A phenylalanine on one strand of the target, a phage-related protein from Enterobacterales, presents its ring to side chains from both interface helices of a 76-residue minibinder. All structures and binding effects described here come from computation, not from measurement.

Target sequence: MTDNEVYVAIRRQLLKQLAEAGIAIPVVAGFQSTKQGRADNFVMFFPIEEAAHGWQGRNYNIVGRDANHREIQLVEKTLQMQGIGTYQALTANDITATARMIVNSLPFVEALRKQHIGVQRASNLRTPFFINDQGNYEMSPSFDVKITHSRMITPNTAVVNALYSGIYRI

Starting binder: DIFDEEAFRRQLAEFRGMTPSQQKRFMRRYVLAYWAEYGDIEDEEGVRAFDAFSRHYREFQRVFYEQVERERARRQ

Predicted complex (target, then binder):
Amino acid sequence: MTDNEVYVAIRRQLLKQLAEAGIAIPVVAGFQSTKQGRADNFVMFFPIEEAAHGWQGRNYNIVGRDANHREIQLVEKTLQMQGIGTYQALTANDITATARMIVNSLPFVEALRKQHIGVQRASNLRTPFFINDQGNYEMSPSFDVKITHSRMITPNTAVVNALYSGIYRI
Amino acid sequence: DIFDEEAFRRQLAEFRGMTPSQQKRFMRRYVLAYWAEYGDIEDEEGVRAFDAFSRHYREFQRVFYEQVERERARRQ
Repeated sequence: MTDNEVYVAIRRQLLKQLAEAGIAIPVVAGFQSTKQGRADNFVMFFPIEEAAHGWQGRNYNIVGRDANHREIQLVEKTLQMQGIGTYQALTANDITATARMIVNSLPFVEALRKQHIGVQRASNLRTPFFINDQGNYEMSPSFDVKITHSRMITPNTAVVNALYSGIYRI
Repeated sequence: DIFDEEAFRRQLAEFRGMTPSQQKRFMRRYVLAYWAEYGDIEDEEGVRAFDAFSRHYREFQRVFYEQVERERARRQ
């Protein structure tokens, strides 16, 4: 899977399950159609860390000592997720906490597993707060979630960029 | 232009001078501007734009959290 395919899969499932929970707001991640939802409130996520694990797996076609030999890399990404703005009576904290519940839920994890994306338990919700320009407390909630997927490269055409991928070797 | 790293550095410098409320509003606008400009681009430019956006946003957020934590420490 390409990185964008992974982000789109997560976005689609998160959007679907937020709507099922009564929070029909857009999810911003990766590139997608201009049919974007409301601009003032949304859930967003983006990668903050990537690591590769172990020896690179090889997809050997037993008949195919041919040019179609591919290397399979197990990749771990950390995504940060945030709810921005309010929705009806829900605060940004309510939206973010609900998104965290969804990514930890069995329906979400199983739906992504069927697309070959592993979802690990999300971090605790962070809720830093500050005194705003009106003298009131305001929060900026977020959490992190680790996901795993496989990346395939063709060795004859691949450029190995280990410095940017954070590859770990065991 | 999300690919203009000098503009990003100027924005980051201005961002450091903002209050936490202004910083939060700026980060929201930054997401919306990115989405409006690149949310519909499906080619390699769209992939590169998201990578650049993610890197820039992470820096804004790092500065924001540091400033919020400094202000909380001042209040004990």

Each mutant is compared with its parent, the best design up to that point.

## Mutant 1

Compare Y57F/Q61H with the parent: which is predicted to bind more tightly?

Result: Neither; they look equivalent.

On binder helix 3, Phe57 lies against the target's Met44 and Phe46 as tyrosine did, but has no hydroxyl to bond with target Gln82. His61 keeps the hydrogen bond to target Gln80 and also reaches Gln82, so one replacement may compensate for the other. The parent stays.

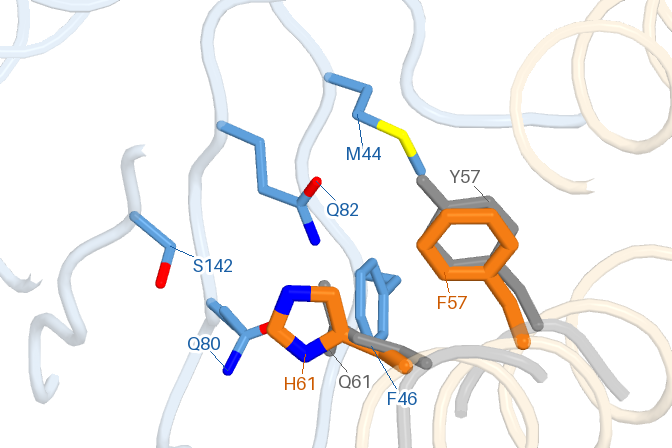
Y57F/Q61H near target Met44, Phe46, Gln80 and Gln82, with old side chains gray, new ones orange and target residues blue. Only one of the repeated predictions is pictured each time, with dashes for its possible hydrogen bonds; the text counts only contacts that most of the models share.

## Mutant 2

If the parent acquired P20L/R72Q, which way would predicted binding move?

Result: Probably nowhere; it stays flat.

Leu20, on binder helix 2, covers the target's Phe130 as proline did. On helix 3, Arg72 only grazed target Pro128 and Phe129, whereas Gln72 hydrogen-bonds to the Phe129 backbone. Losses elsewhere, including the bond from binder Tyr65 to target Ser142, may offset that gain. Neither replacement is kept.

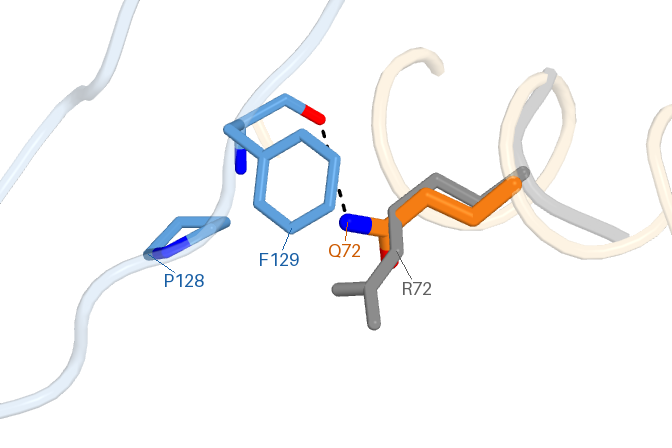
R72Q beside target Pro128 and Phe129.

## Mutant 3

Is R72K expected to strengthen binding?

Result: No, predicted binding stays about the same.

Lysine preserves the positive charge and rests on the target's Phe129, which arginine only brushed. With glutamine also tolerated in the previous mutant, this position near the end of helix 3 seems to contribute little. Arg72 stays.

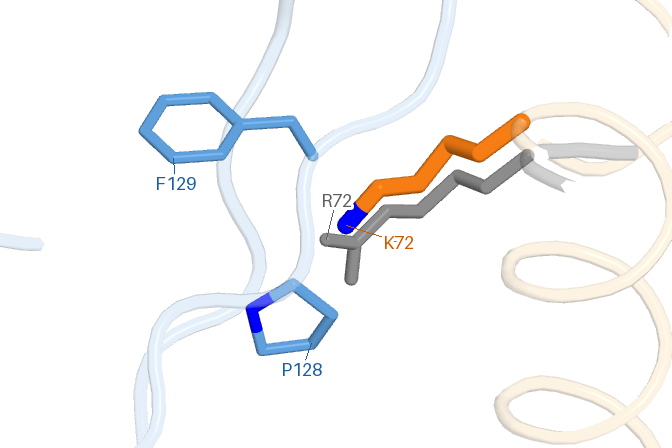
R72K beside target Pro128 and Phe129.

## Mutant 4

Is the binder predicted to be worse than its parent after R28L?

Result: No, it is predicted to bind far better.

Arg28, on binder helix 2, lay against the target's Phe42 and Ile84, a nonpolar surface with little to offer a charge. Leu28 settles on target Met44 and the binder shifts, moving its Val31 from target Phe42 and Met44 onto Phe46. A compact hydrocarbon side chain probably suits this greasy patch better. R28L joins the parent.

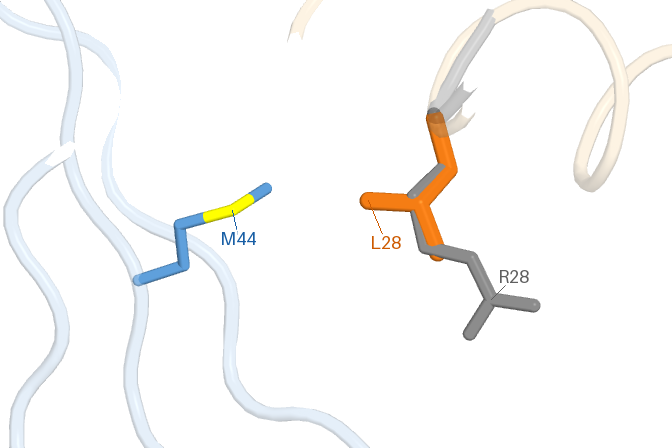
R28L near target Met44, with the old binder laid onto the new pose.

## Mutant 5

Which should bind more tightly in the model, Y65D or the parent?

Result: The parent does; the mutant is plainly weaker.

Tyr65, on binder helix 3, lies against the target's Arg126 and Pro128 and hydrogen-bonds to Arg126 and Ser142. Aspartate offers only a salt bridge to Arg126. The charge pair apparently cannot repay the loss of the ring's surface and the bond to serine. Tyr65 stays.

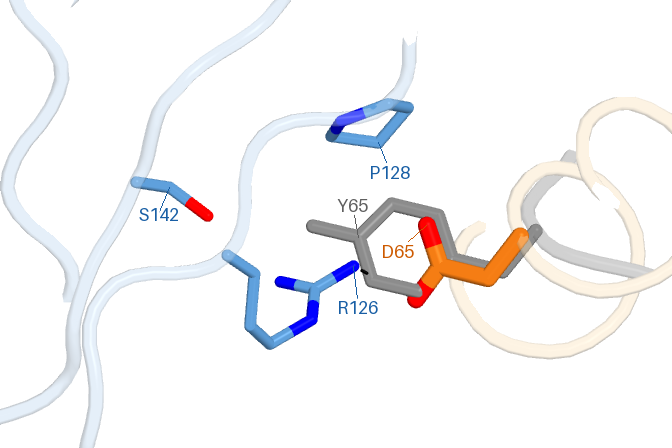
Y65D near target Arg126, Pro128 and Ser142.

## Mutant 6

Suppose the parent takes on R58K/Q61N: where would computed binding go?

Result: Downward, most likely.

On binder helix 3, Lys58 retains arginine's salt bridge with the target's Glu49 and also leans against that residue. Asn61, a carbon shorter than glutamine, hardly reaches target Gln80 and loses the hydrogen bond. That shortfall is a plausible cause, although the pair cannot be separated here. Both are dropped.

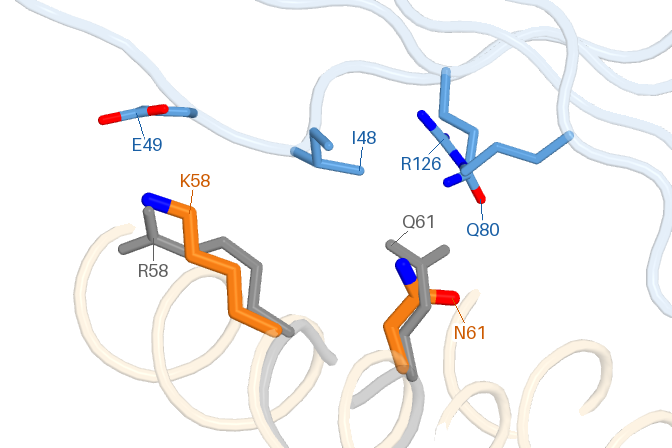
R58K/Q61N near target Ile48, Glu49 and Gln80.

## Mutant 7

Does Y57L strengthen the modelled binding?

Result: No, it is predicted to get far weaker.

In this parent, binder Tyr57 nestles against the target's Phe46, Ile48 and Gln80 and hydrogen-bonds to Gln80 and Gln82. The leucine mutant cannot be placed reliably on the target. Since phenylalanine was tolerated alongside His61 in an earlier parent, the aromatic ring may matter more than the hydroxyl. Tyr57 stays.

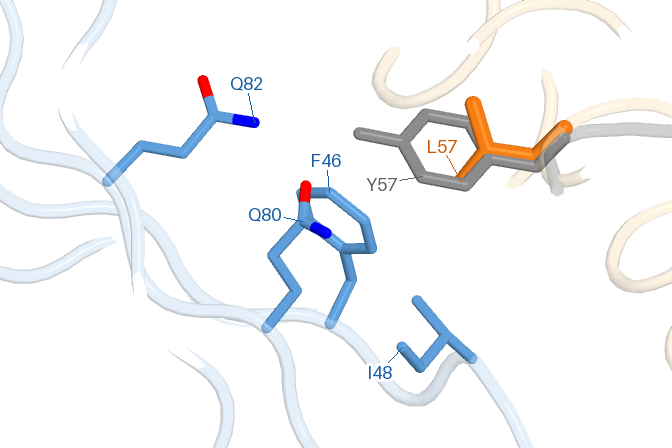
Y57L near target Phe46, Ile48, Gln80 and Gln82.

## Mutant 8

Does R58L leave a worse predicted binder than the parent?

Result: No, it is expected to bind better.

Binder position 58 gives up its salt bridge to the target's Glu49, and leucine rests against that residue instead. Salt bridges near solvent often yield little, because water already satisfies both charges. Leucine may offer more useful nonpolar surface here, next to target Ile48. R58L is carried forward.

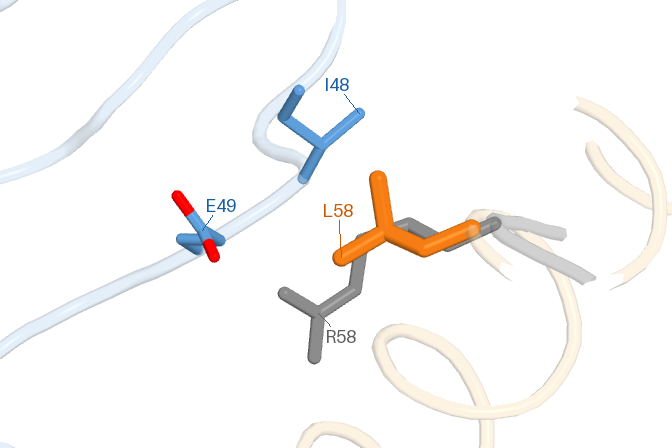
R58L beside target Ile48 and Glu49.

## Mutant 9

Between S54F and the parent, which is the tighter predicted binder?

Result: The parent, by a wide margin.

Ser54, on binder helix 3, hydrogen-bonds to the backbone of the target's Ile48. With phenylalanine, no dependable binding arrangement emerges. The ring cannot make that bond and is probably too bulky where the helix runs so close to the target strand. Ser54 stays.

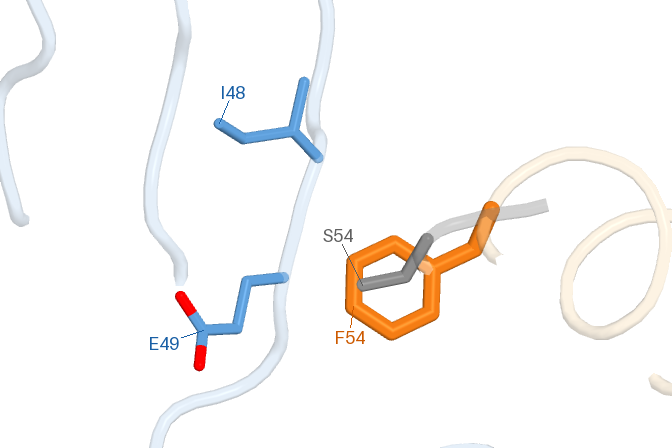
S54F beside target Ile48 and Glu49.

## Mutant 10

If E44L were added to the parent, how would predicted binding respond?

Result: It would most likely fall sharply.

Neither glutamate nor leucine at this position, early in binder helix 3, touches the target consistently. Even so, the binder moves, and its Trp35 leaves target Phe31. The contacts at the replaced position do not explain the loss. Glu44 stays.

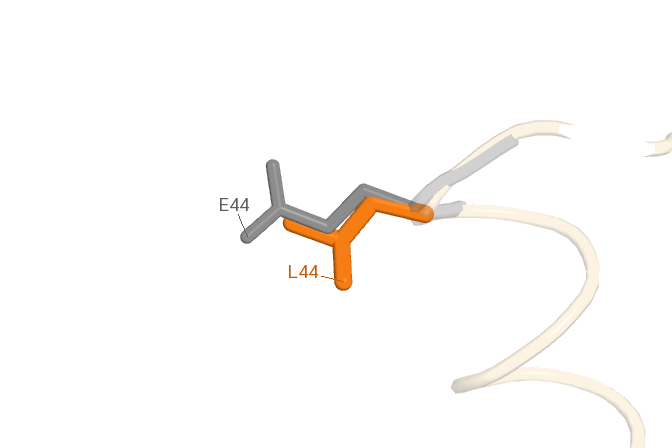
E44L, with the old binder laid onto the new pose and no target residue near enough to draw.

## Mutant 11

Is L28R predicted to tighten the binder's hold on the target?

Result: No, the expected binding is far weaker.

Restored to the binder, Arg28 touches the target's Ile84 and forms a salt bridge and a backbone hydrogen bond with target Asp40. However, leucine's contact with target Met44 disappears, the binder shifts, and its Val31 leaves target Phe46. Even with a charged partner, arginine seems a poor substitute for nonpolar packing here. Leu28 stays.

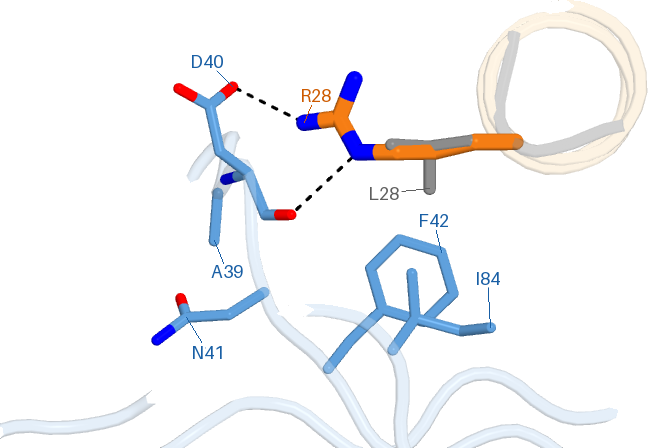
L28R near target Asp40, Phe42 and Ile84, with the old binder laid onto the new pose.

## Mutant 12

After V31A, should the binder be worse than its parent in the model?

Result: Yes, its predicted binding is much worse.

Ala31, on binder helix 2, still touches the target's Phe46, as valine did, and binder Trp35 now touches that ring too. The contact survives, but alanine lacks valine's branching methyl groups and probably leaves the space underfilled. Val31 stays.

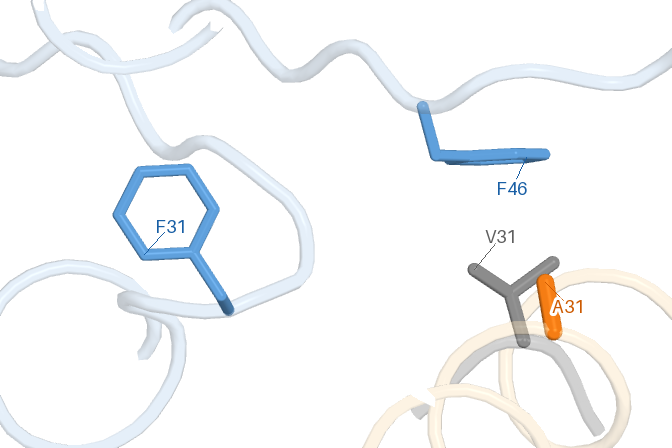
V31A near target Phe31 and Phe46.

## Mutant 13

Set F53L against the parent: which is expected to bind more tightly?

Result: The parent, and by a lot.

Phe53, on binder helix 3, only skims the target's Pro47. Leucine makes no lasting target contact, and the binder repositions. So light a contact hardly explains the drop; the ring may instead help hold the binder's helices in shape. Phe53 stays.

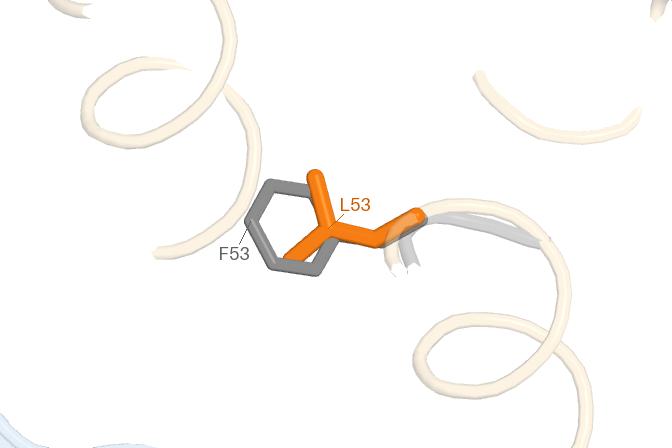
F53L, with the old binder laid onto the new pose and no target residue near enough to draw.

## Mutant 14

Were the parent to gain K24H/F50Q, which way would modelled binding move?

Result: Upward, most likely, and by a large step.

On binder helix 2, His24 keeps lysine's contacts with the target's Phe130 and Ser140. It trades a salt bridge to target Glu138 and a bond to the Met139 backbone for a hydrogen bond to Ser140. On helix 3, Phe50 lay along target Pro47 through Glu50, a partly acidic stretch. Gln50 still touches Pro47 and hydrogen-bonds to target Tyr7, Glu50 and Lys77, which suggests an amide suits these polar neighbors.

The binder also shifts, bringing its Leu28 onto target Ile84 and its Tyr34 onto target Pro47. Neither replacement can be credited alone, and both enter the parent.

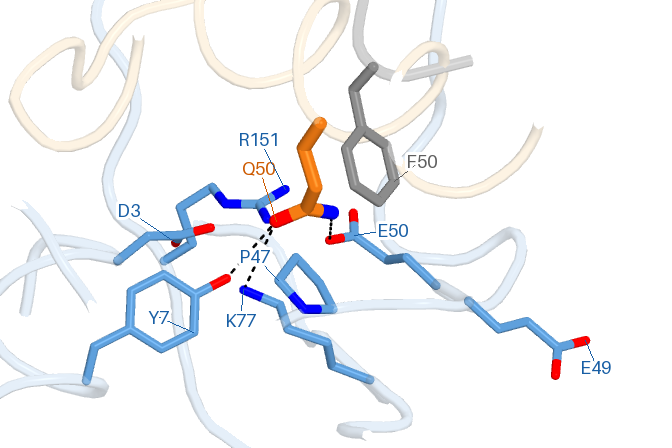
F50Q near target Tyr7, Pro47, Glu50 and Lys77.

## Mutant 15

Does R75N improve the computed binding?

Result: No, it stays about the same.

Arg75, at the tail of binder helix 3, rests on the target's Ile131. The shorter asparagine loses that contact, while binder Arg72 picks up target Phe129. Contacts at this end appear interchangeable or of little weight. The parent is unchanged.

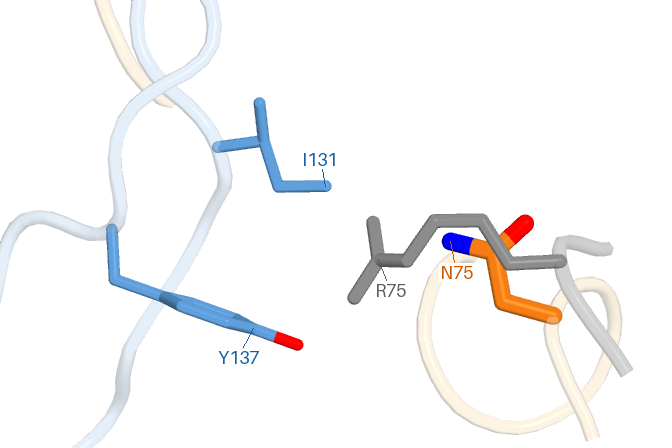
R75N near target Ile131 and Tyr137.

## Mutant 16

Is the F64L mutant expected to be a worse binder than the parent?

Result: Yes, it is predicted to bind far worse.

Phe64, on binder helix 3, presses against the target's Phe130 and Ser140, whereas leucine scarcely reaches Phe130. The binder shifts, and its Val31, Tyr34 and Trp35 lose target Phe46, Pro47 and Tyr7, respectively. Contact between the rings probably steadies the wider interface. Phe64 stays.

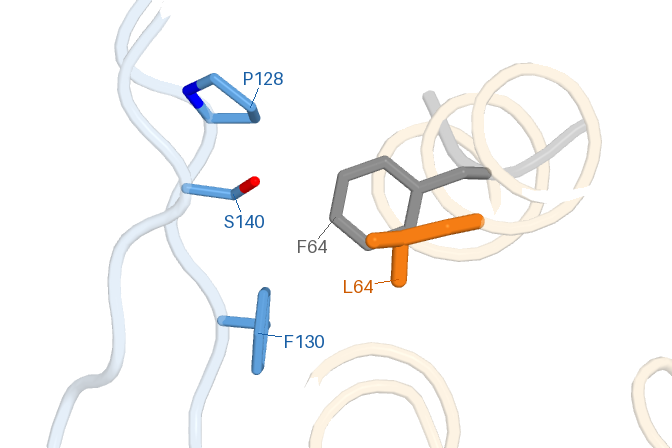
F64L near target Pro128, Phe130 and Ser140.

## Mutant 17

Compare H24F with the parent: which has the tighter predicted binding?

Result: Neither; they appear evenly matched.

Binder Phe24 covers the target's Phe130 and Ser140 as histidine did and adds Ile84, but cannot hydrogen-bond to Ser140. Binder Gln50 also loses its bond to target Lys77. Extra nonpolar contact may balance these losses. His24 stays.

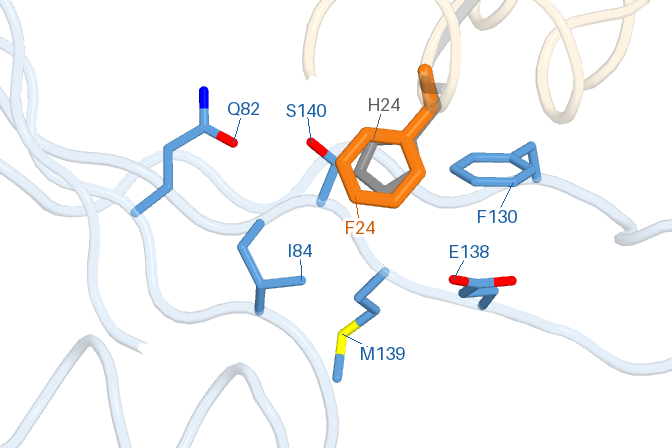
H24F near target Ile84, Phe130 and Ser140.

## What the target wants

The best design overall is mutant 14, which carries K24H/R28L/F50Q/R58L. It is predicted to bind far better than the starting binder, with a confidently modelled interface.

Final binder: DIFDEEAFRRQLAEFRGMTPSQQHRFMLRYVLAYWAEYGDIEDEEGVRAQDAFSRHYLEFQRVFYEQVERERARRQ

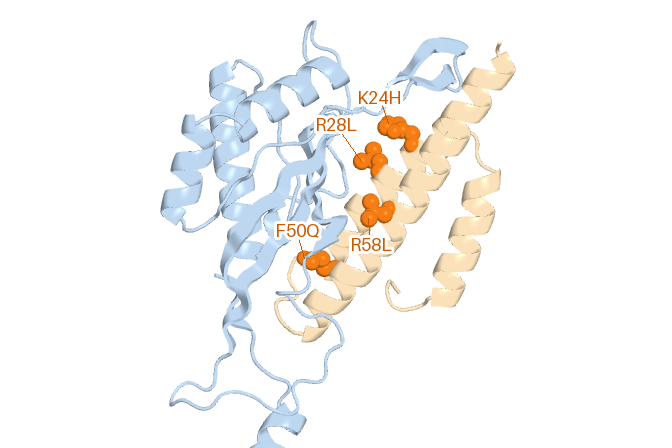
The final complex, with the target pale blue, the binder pale orange and side chains that differ from the start as orange spheres.

The predictions favor well-filled nonpolar contact across the target's strands: binder Leu28 on target Phe42, Met44 and Ile84, binder Val31 on target Met44 and Phe46, and binder Leu58 on target Ile48. They favor aromatic rings in the binder at position 57, against target Phe46 and Ile48; at 64, against target Phe130; and at 65, against target Arg126 and Pro128. Histidine and phenylalanine serve about equally at binder position 24, also beside target Phe130.

Polar side chains appear to belong where they can reach a partner: a small serine at binder position 54 beside the target backbone, and glutamines at 50 and 61, the former facing target Tyr7, Glu50 and Lys77 and the latter Gln80. Support for both glutamines comes only from paired replacements. Binder positions 20, 72 and 75 look permissive.

The predictions argue against shrinking binder Val31, Phe53, Tyr57 or Phe64, putting a bulky ring at 54, or exchanging Glu44 for leucine. They also discourage giving up packing for a salt bridge, the less favorable choice at binder positions 28, 58 and 65.